# An antibody meets a YpoC-like domain, one step at a time

The target was a YpoC-like domain-containing protein from Bacillaceae, and its sequence here may represent just one domain. The site consisted of helical stretches joined by a short loop, with charged, polar and hydrophobic side chains on display.

Target sequence: MSKPNSVEYQRYFAEWIQLKGHLVLSFKVKNDARNELMEQGINLLTVIIDNATGITPINFSDRITFIKQNKNNYTAFRQLDELFKEMKKKIAVMLILKK

The starting antibody Fv: VH: EVKLEESGGGLVQPGGSMKLSCAASGFPLSLLGIDWVRQSPEKGLEWVAEIKTRVKNFAIHYAESVKGRFTVSRDDSKSSVYLQMNSLRAEDTGIYYCSGLRLVYWGQGTLVTVSA VL: QVVLTQSPGIMSASPGEKVTITCSASSSINTVYWFQQKPGTSPKLWIYSTSNLASGVPARFRGSGSGTSYSLTISRMEAEDAATYYCQQSSPTSITFGGGTKLEIK

Predicted complex (target, then binder):
């Protein structure tokens, strides 16, 4: 896949917002959709990182390992959301500096 | 906001076939596994089948009462899930619902009547 | 395959009466969900994870139980509570519902 432009990054983060809405509800009702939705979120984050050359979240290896091992844990969901927020900020800076 | 809508129900003779559709609006259906649930006066609510998303390899499970006769599928590009029903019997009569996020989101249902 | 048996199948209650609906499992399960359905409408998630009220559910409703024995209780019946109630459980490979309890107002 070629490098995403600004519009394609916006699409990735919009998909996360929709997925997050479902995750909030699934964690509230504590049903088994949590695992499937968390896997989708992890995969989406991985796509974003793979296409953002040279940009990774701080301590990503340890943070993502915890998240992958704890998909039914609300703390892992919150940490996943923080990784998305961190990547969104870093990508926004990258796109500005490219001009 | 999240909306699921079933369609394709109607009257069919025993032994016949029918295909139901479940369309999603307000969100991409690709994000959700879907359950089919039916309802009749005699049996109440009865789970029929599920289809999961890509991250679960589109895994499919059926209730024993419909195995070999019903086939579930999804087309994420059309934001739709389908239930192909073959060899229909009188006991398959009922309202068919599609449901998302493991029975949190529900459509309005579509009536299937299997009668001579 | 876990079988859920609801009791009673049909009942009536006067306004203000306490109502208890039971759901018995054929083998031990971790939790149940309860759905409310009124004629002409889709089921609604009413109680999740045995004892938690879904959004918008009145505080007069209560869920309880463990193992093989679960219940839905209404502390003071109101006319709007007339509906059919279903218990439901999930396993890794299937979902099962109880047979339903039709609750009518006297």
């Amino acid at each position: 896949m070629s490098k995403p432009n600004s519009v394609e990054y916006q699409r990735y983060f919009a998909e996360w917002i929709q997925l997050k809405g479902h995750l909030v509800l699934s964690f509230k009702v504590k049903n088994d959709a949590r695992n499937e939705l968390m896997e989708q979120g992890i995969n989406l984050l991985t796509v974003i990182i793979d296409n953002a050359t040279g940009i990774t979240p701080i301590n990503f290896s340890d943070r993502i390992t915890f998240i992958k091992q704890n998909k039914n844990n609300y703390t892992a969901f919150r940490q996943l959301d923080e990784l998305f927020k961190e990547m969104k900020k870093k990508i926004a800076v990258m796109l500005i500096l490219k001009k | 906001e999240v909306k699921l809508e079933e369609s394709g129900g109607g009257l069919v003779q025993p032994g016949g076939s029918m295909k139901l559709s479940c369309a999603a609006s307000g969100f991409p259906l690709s994000l959700l596994g879907i359950d089919w649930v039916r309802q009749s006066p005699e049996k109440g609510l009865e789970w029929v089948a599920e289809i999961k998303t890509r991250v679960k390899n589109f895994a499919i499970h059926y209730a024993e009462s419909v195995k070999g006769r019903f086939t579930v599928s999804r087309d994420d590009s059309k934001s739709s899930v389908y239930l192909q029903m073959n060899s229909l019997r009188a006991e398959d009569t009922g309202i068919y619902y599609c449901s998302g996020l493991r029975l949190v989101y529900w459509g309005q249902g579509t009536l299937v009547t299997v009668s001579a | 395959q876990v079988v859920l048996t609801q009791s009673p199948g049909i009942m009536s209650a006067s306004p203000g009466e306490k109502v208890t609906i039971t759901c018995s499992a054929s083998s031990s399960i971790n939790t149940v969900y309860w759905f409310q359905q009124k004629p002409g409408t889709s089921p609604k998630l009413w109680i999740y994870s045995t004892s938690n009220l879904a959004s918008g559910v009145p505080a007069r409703f209560r869920g309880s139980g463990s193992g093989t024995s679960y219940s839905l209780t209404i502390s003071r019946m109101e006319a709007e509570d007339a509906a059919t109630y279903y218990c439901q459980q999930s396993s890794p490979t299937s979902i099962t519902f109880g047979g339903g309890t039709k609750l009518e107002i006297k």

All effects described here came from scoring the interfaces of computationally predicted structures, and none was measured. A script chose the mutations, and each step modified the incumbent, the best design so far. Numbering runs sequentially along each chain. Antibody residues are labelled heavy-chain or light-chain; unlabelled ones belong to the target.

## The heavy-chain CDR-H1 loop and its partners

The first step changed heavy-chain Ser30 to Arg and heavy-chain Leu31 to Phe. Predicted binding improved, and the variant became the incumbent. The serine had only grazed the target's Gln40, whereas the long, positive arginine formed a salt bridge with Glu15. The phenylalanine kept the leucine's packing on Gln18 and Leu19 and its backbone hydrogen bond to Gln40, while extending to Glu15 and His22. Either mutation could have contributed.

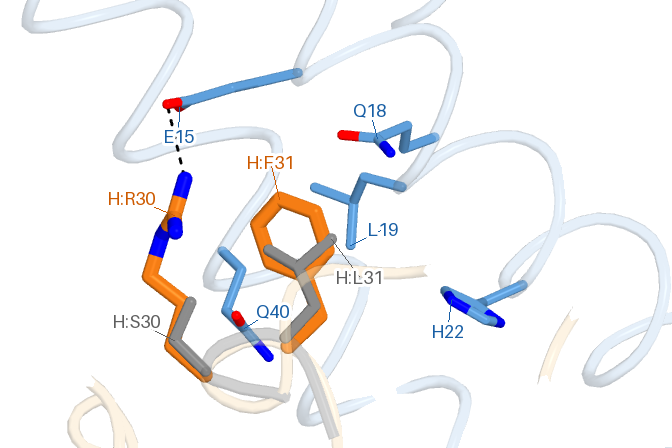
Heavy-chain Ser30 to Arg and Leu31 to Phe near the target's Glu15, Gln18, Leu19, His22 and Gln40, with old side chains gray, new ones orange and target residues blue. These views use one predicted model apiece and draw its polar contacts as dashes; a bond that most other predictions lack is treated as absent in the text.

Next, heavy-chain Phe31 went back to Leu and heavy-chain Phe58 to Tyr. This scored below the incumbent. Leucine still touched Glu15 and Leu19 but gave up Gln18 and His22. Heavy-chain position 58 made no lasting target contact either way, so the reduced packing seemed the likelier cause.

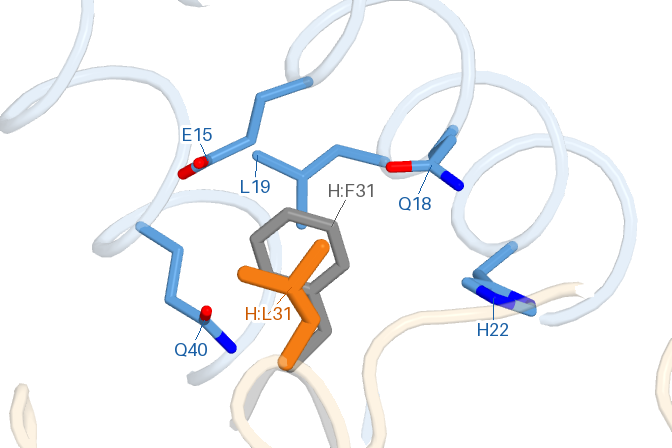
Heavy-chain Phe31 to Leu beside the target's Glu15, Gln18, Leu19 and His22.

Changing heavy-chain Arg30 to Phe and heavy-chain Gly33 to Lys was predicted to weaken binding sharply. The lysine formed a salt bridge with Glu36, which glycine had hardly reached. But the uncharged phenylalanine could not keep the bridge to Glu15, and heavy-chain Arg102 stopped packing on Asn31. Salt bridges were apparently not interchangeable.

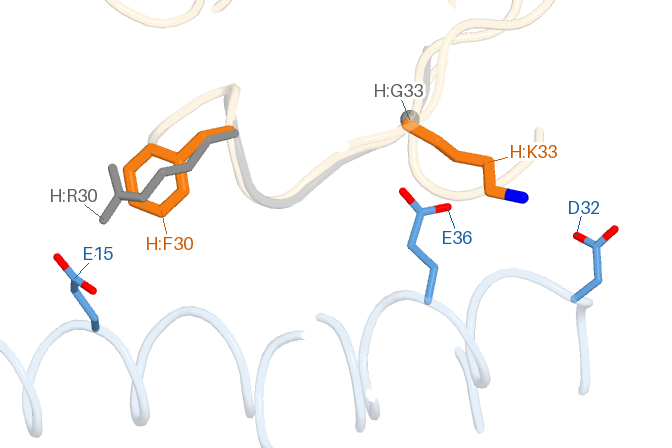
Heavy-chain Arg30 to Phe and Gly33 to Lys, with the target's Glu15, Asp32 and Glu36.

The following step combined heavy-chain Phe31 to Tyr, light-chain Tyr33 to Asn and light-chain Ser49 to Asp. Predicted affinity fell steeply. The new tyrosine hydrogen-bonded to Glu15 but lacked the packing on Gln18 and His22. The short asparagine lost the hydrogen bonds to the backbone of Val29 and Lys30, and the aspartate traded a hydrogen bond to Val29's backbone for a salt bridge with Lys30. The new polar contacts seemingly could not cover these losses.

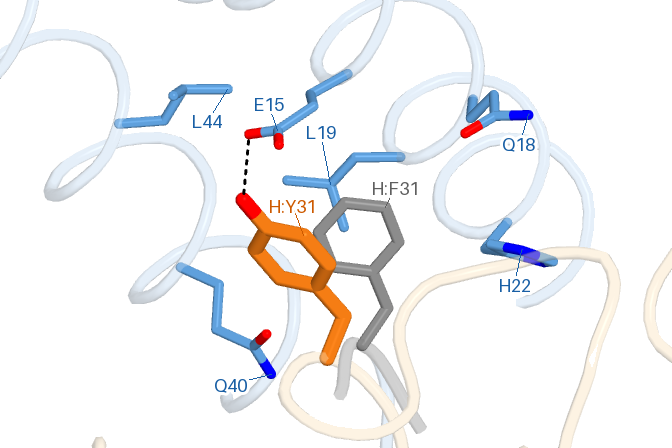
Heavy-chain Phe31 to Tyr among the target's Glu15, Gln18, Leu19, His22 and Gln40.

With heavy-chain Arg30 to Asn, Gly33 to Arg and Lys52 to Arg, predicted binding was reduced. Both new arginines packed on Glu36, and heavy-chain Arg52 formed a salt bridge where lysine had barely made contact. Yet the Glu15 bridge and heavy-chain Arg102's packing on Asn31 vanished again, plausibly outweighing that gain.

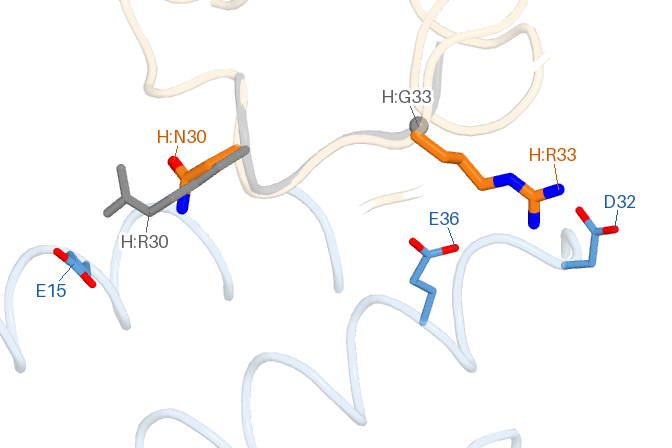
Heavy-chain Arg30 to Asn and Gly33 to Arg, shown with the target's Glu15, Asp32 and Glu36.

Heavy-chain Phe31 to Leu returned, now with heavy-chain Gly33 to Ser, and the pair scored below the incumbent. Serine added a hydrogen bond to Glu36, but leucine's packing shrank to Glu15 alone. A second setback with leucine suggested that this helix face preferred the broad aromatic ring.

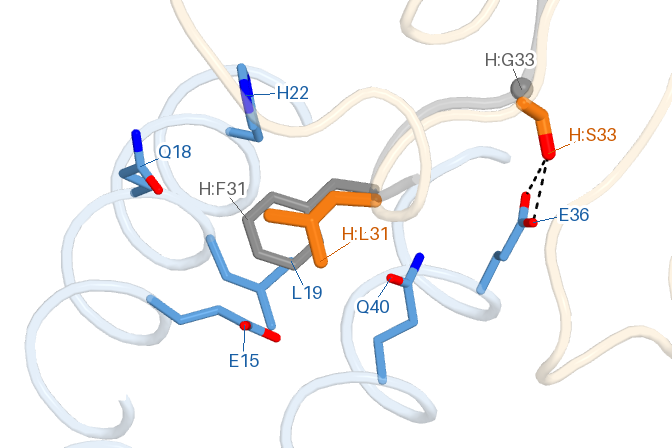
Heavy-chain Phe31 to Leu and Gly33 to Ser near the target's Glu15, Leu19, His22 and Glu36.

## The target's loop and the surface around His22

One step joined heavy-chain Leu32 to Ile with light-chain Tyr33 to Arg and light-chain Tyr48 to Lys. Predicted binding deteriorated badly, and the complex could not be modelled reliably. The leucine had packed on His22, while the tyrosines had engaged Lys28, Val29 and Lys30. Adding positive charges near those lysines may have caused repulsion, though no trustworthy structure could confirm it.

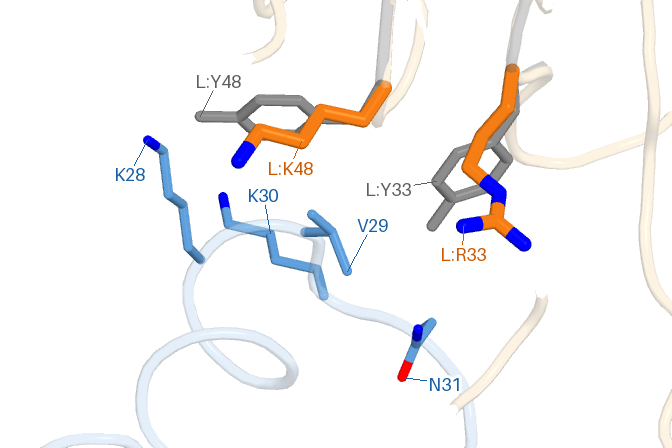
Light-chain Tyr33 to Arg and Tyr48 to Lys, overlaid on the earlier design's pose beside the target's Lys28, Val29 and Lys30.

Heavy-chain Phe27 to Trp, heavy-chain Leu32 to Gly and light-chain Tyr48 to Trp together scored far below the incumbent. The tryptophans preserved their predecessors' packing, on His22 in the first case and on Lys28 and Val29 in the second. Glycine, having no side chain, left His22, and light-chain Ser49 lost its hydrogen bond to Val29's backbone. These losses probably outweighed new heavy-chain hydrogen bonds to Gln40.

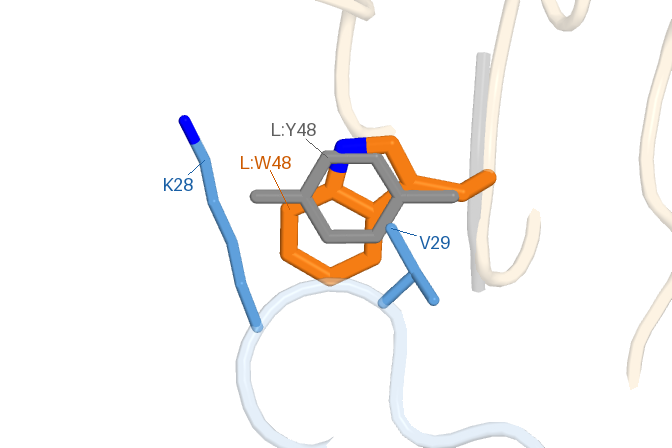
Light-chain Tyr48 to Trp against the target's Lys28 and Val29.

In CDR-H3, heavy-chain Leu101 to Thr and Arg102 to Tyr were predicted to diminish binding severely, leaving the antibody's placement uncertain. The leucine had nestled against Leu25, Ala33 and Leu37, and the arginine against Asn31, Asp32 and Ala33. A small polar threonine likely suited that hydrophobic patch poorly, and tyrosine offered no charge to complement Asp32.

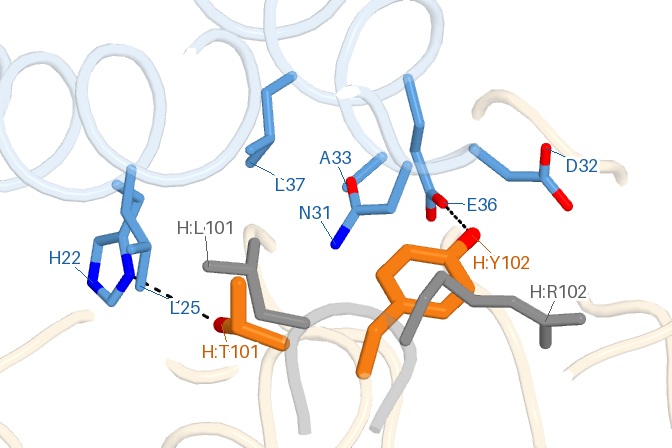
Heavy-chain Leu101 to Thr and Arg102 to Tyr, with the target's Leu25, Asp32, Ala33 and Leu37.

Then came heavy-chain Phe27 to Gln, heavy-chain Thr53 to Asp and light-chain Ser90 to Tyr. Predicted affinity dropped greatly, with no dependable pose. The phenylalanine had packed on His22, the threonine had hydrogen-bonded to Glu36, and the serine had brushed Asp32. Placing an acid beside Glu36 was one plausible problem.

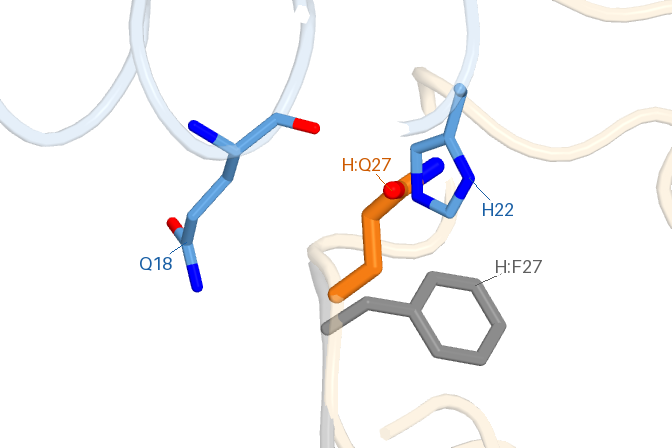
Heavy-chain Phe27 to Gln, superimposed on the earlier design's pose near the target's Gln18 and His22.

A step pairing heavy-chain Phe31 to His with heavy-chain Leu101 to Phe scored far below the incumbent and gave no convincing complex. Histidine is more polar than the ring that had covered Leu19, and phenylalanine may have been too bulky for the leucine's niche by Leu25, Ala33 and Leu37.

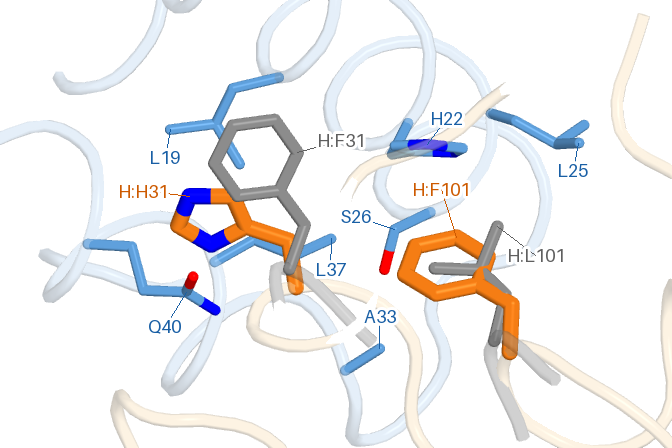
Heavy-chain Phe31 to His and Leu101 to Phe, laid onto the earlier design's pose with the target's Leu19, His22, Leu25 and Leu37.

## Around Gln18, Glu36 and Val29

Heavy-chain Pro28 to Ile, Gly33 to Ser and Phe58 to Tyr were predicted to boost binding, and all three were carried forward. Isoleucine kept proline's packing on Gln18 and added a backbone hydrogen bond to it; unlike proline, it has an amide hydrogen to donate. Serine again hydrogen-bonded to Glu36, while the tyrosine stayed clear of the target. The new bonds probably offset heavy-chain Leu101's lost contact with Ala33.

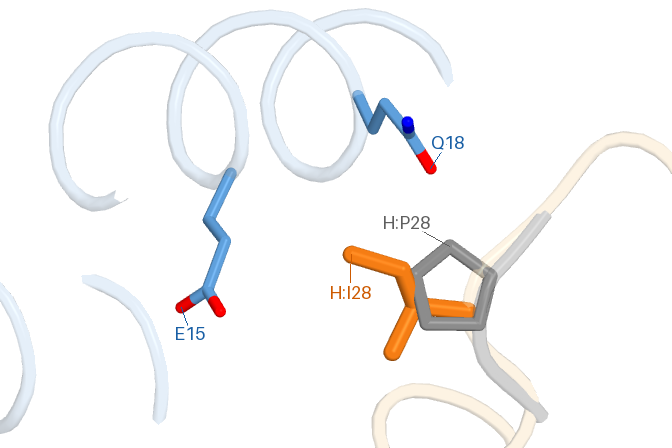
Heavy-chain Pro28 to Ile beside the target's Glu15 and Gln18.

The next step made heavy-chain Lys52 to Asn, heavy-chain Tyr105 to Asn and light-chain Tyr48 to Trp. Predicted binding was greatly reduced, and the pose became unreliable. The lysine had only skimmed Glu36, and the light-chain tyrosine had rested on Lys28 and Val29. Heavy-chain Tyr105 had hydrogen-bonded to His22 and packed on His22 and Leu25, making its removal a reasonable but unproven suspect.

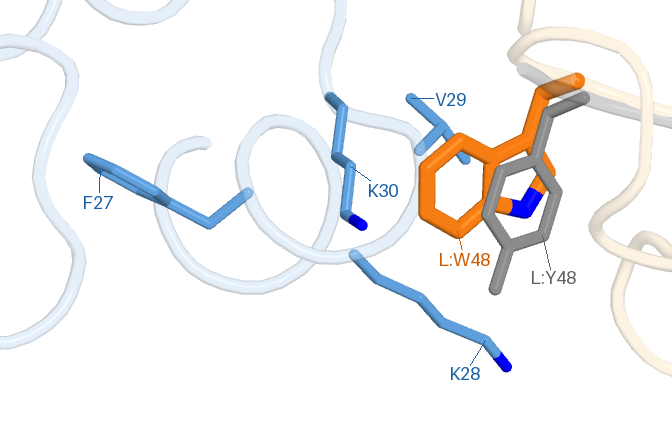
Light-chain Tyr48 to Trp, placed on the earlier design's pose by the target's Lys28, Val29 and Lys30.

With heavy-chain Lys52 to Arg, light-chain Val32 to Ile and light-chain Tyr48 to Ala, predicted affinity increased, giving a new incumbent. Arginine bridged to Glu36, this time with heavy-chain Arg30 still in place. The isoleucine, like the valine, made no persistent target contact. Alanine packed on Val29 but not Lys28, and its neighbors rearranged: light-chain Asn52 hydrogen-bonded to Lys28's backbone and light-chain Ser49 packed on Lys30, while light-chain Ser49 and Ser55 lost their hydrogen bonds. The salt bridge, the rearrangement or both may have helped.

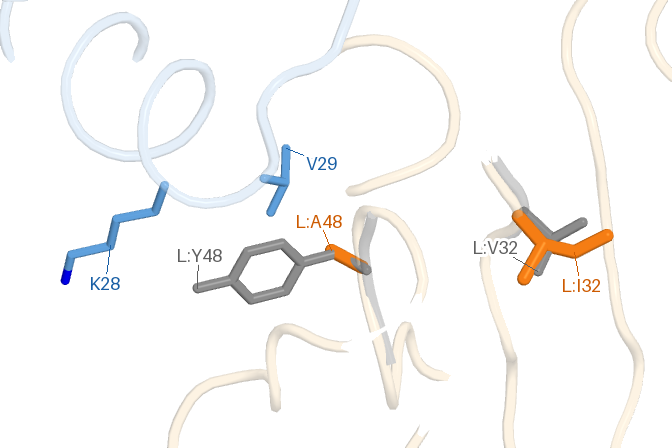
Light-chain Tyr48 to Ala and Val32 to Ile, with the target's Lys28 and Val29.

## Across the three heavy-chain loops

Heavy-chain Phe27 to His, Thr53 to Arg and Arg102 to Lys were predicted to weaken binding considerably. The histidine packed on His22, which phenylalanine now only grazed, and the new arginine hydrogen-bonded to Gln40 and the backbone of Glu36. However, heavy-chain Val55 lost its packing on Glu36, Glu39 and Gln40, perhaps crowded out. The lysine, despite its charge, did not keep the salt bridge with Asp32.

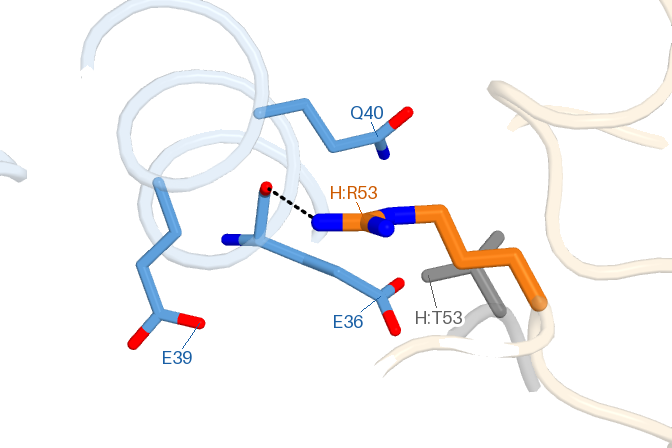
Heavy-chain Thr53 to Arg near the target's Glu36, Glu39 and Gln40.

Changing heavy-chain Ile28 to Phe, Arg30 to Ser and Ser33 to Gly scored below the incumbent. Phenylalanine reproduced isoleucine's contacts with Glu15 and Gln18. The two reversions removed the Glu15 salt bridge and a hydrogen bond to Glu36, which likely explained the decline.

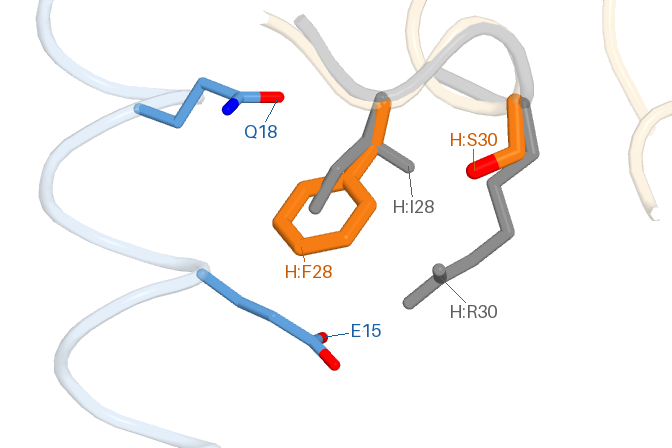
Heavy-chain Ile28 to Phe and Arg30 to Ser beside the target's Glu15 and Gln18.

After heavy-chain Arg30 to Leu, Phe31 to Pro and Val55 to Asp, predicted affinity decreased sharply. Leucine made no stable target contact, and proline kept the backbone hydrogen bond to Gln40 without the packing on Glu15 and Leu19. Aspartate hydrogen-bonded to Asn43 and still touched Gln40, but left Glu36 and Glu39, possibly repelled by their like charges.

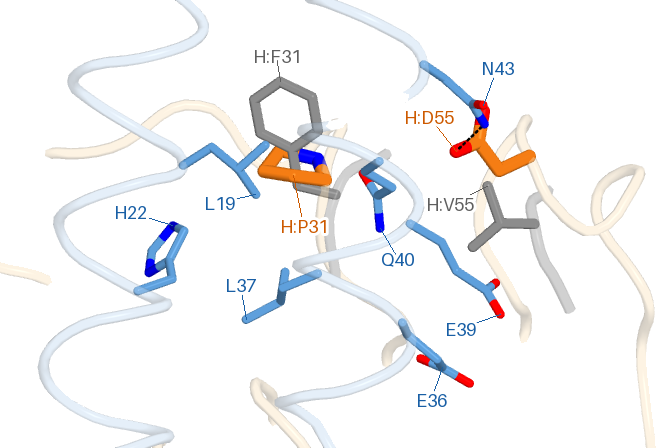
Heavy-chain Phe31 to Pro and Val55 to Asp, with the target's Leu19, Glu36, Glu39, Gln40 and Asn43.

Heavy-chain Val104 to Ile and Tyr105 to His left predicted binding essentially unchanged, so the incumbent stayed. Isoleucine extended valine's packing from Leu25 to Val29, and light-chain Ser49 regained its hydrogen bond to Val29's backbone. Histidine lost the contacts with His22 and scarcely reached Leu25. Gains and losses may have cancelled.

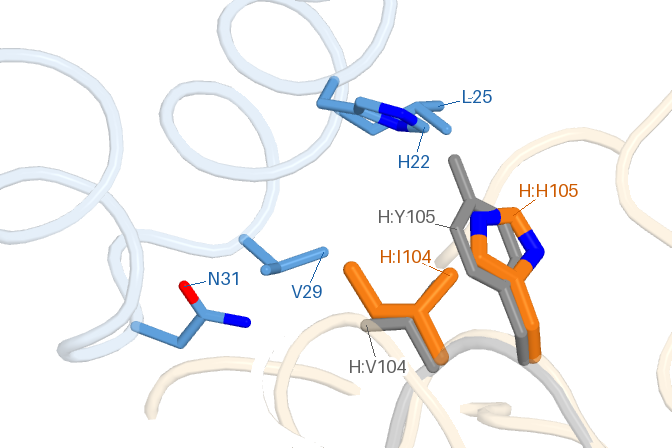
Heavy-chain Val104 to Ile and Tyr105 to His near the target's His22, Leu25 and Val29.

## The whole interface

The best design scored far above the start, with a confidently predicted interface. It carried heavy-chain Ile28, Arg30, Phe31, Ser33, Arg52 and Tyr58, plus light-chain Ile32 and Ala48.

Its sequence: VH: EVKLEESGGGLVQPGGSMKLSCAASGFILRFLSIDWVRQSPEKGLEWVAEIRTRVKNYAIHYAESVKGRFTVSRDDSKSSVYLQMNSLRAEDTGIYYCSGLRLVYWGQGTLVTVSA VL: QVVLTQSPGIMSASPGEKVTITCSASSSINTIYWFQQKPGTSPKLWIASTSNLASGVPARFRGSGSGTSYSLTISRMEAEDAATYYCQQSSPTSITFGGGTKLEIK

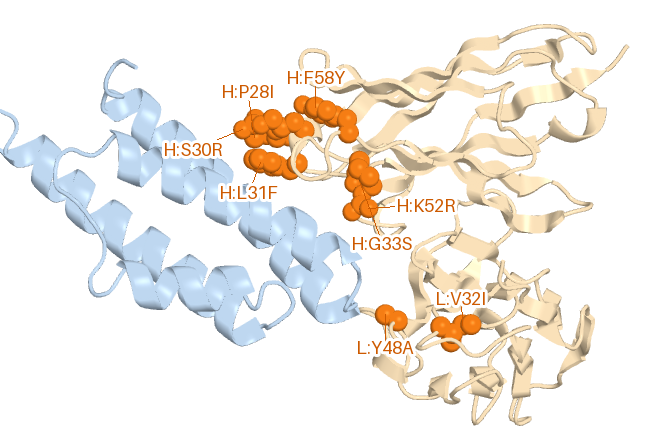
The final complex, with the target pale blue, the antibody pale orange and side chains that differ from the start as orange spheres.

Because mutations came in groups, the lessons were inferences. The predictions favored arginines facing the target's acids: heavy-chain Arg30 at Glu15, heavy-chain Arg52 at Glu36 and heavy-chain Arg102 at Asp32. Around Glu36, they also favored compact neighbors, with heavy-chain Ser33 and Thr53 supplying hydrogen bonds and heavy-chain Val55 supplying packing.

Along the helix from Glu15 to Leu25, they favored hydrophobic cover from heavy-chain Ile28, Phe31, Leu32 and Leu101, plus a backbone donor toward Gln18. At the target's loop, light-chain Tyr33 supplied hydrogen bonds to the backbone, while a small residue sufficed at light-chain position 48.

The predictions argued against replacing heavy-chain Arg30, Phe31 or Leu101, putting long basic side chains at heavy-chain position 33, and bringing acids toward Glu36 and Glu39 or positive charges toward Lys28 and Lys30.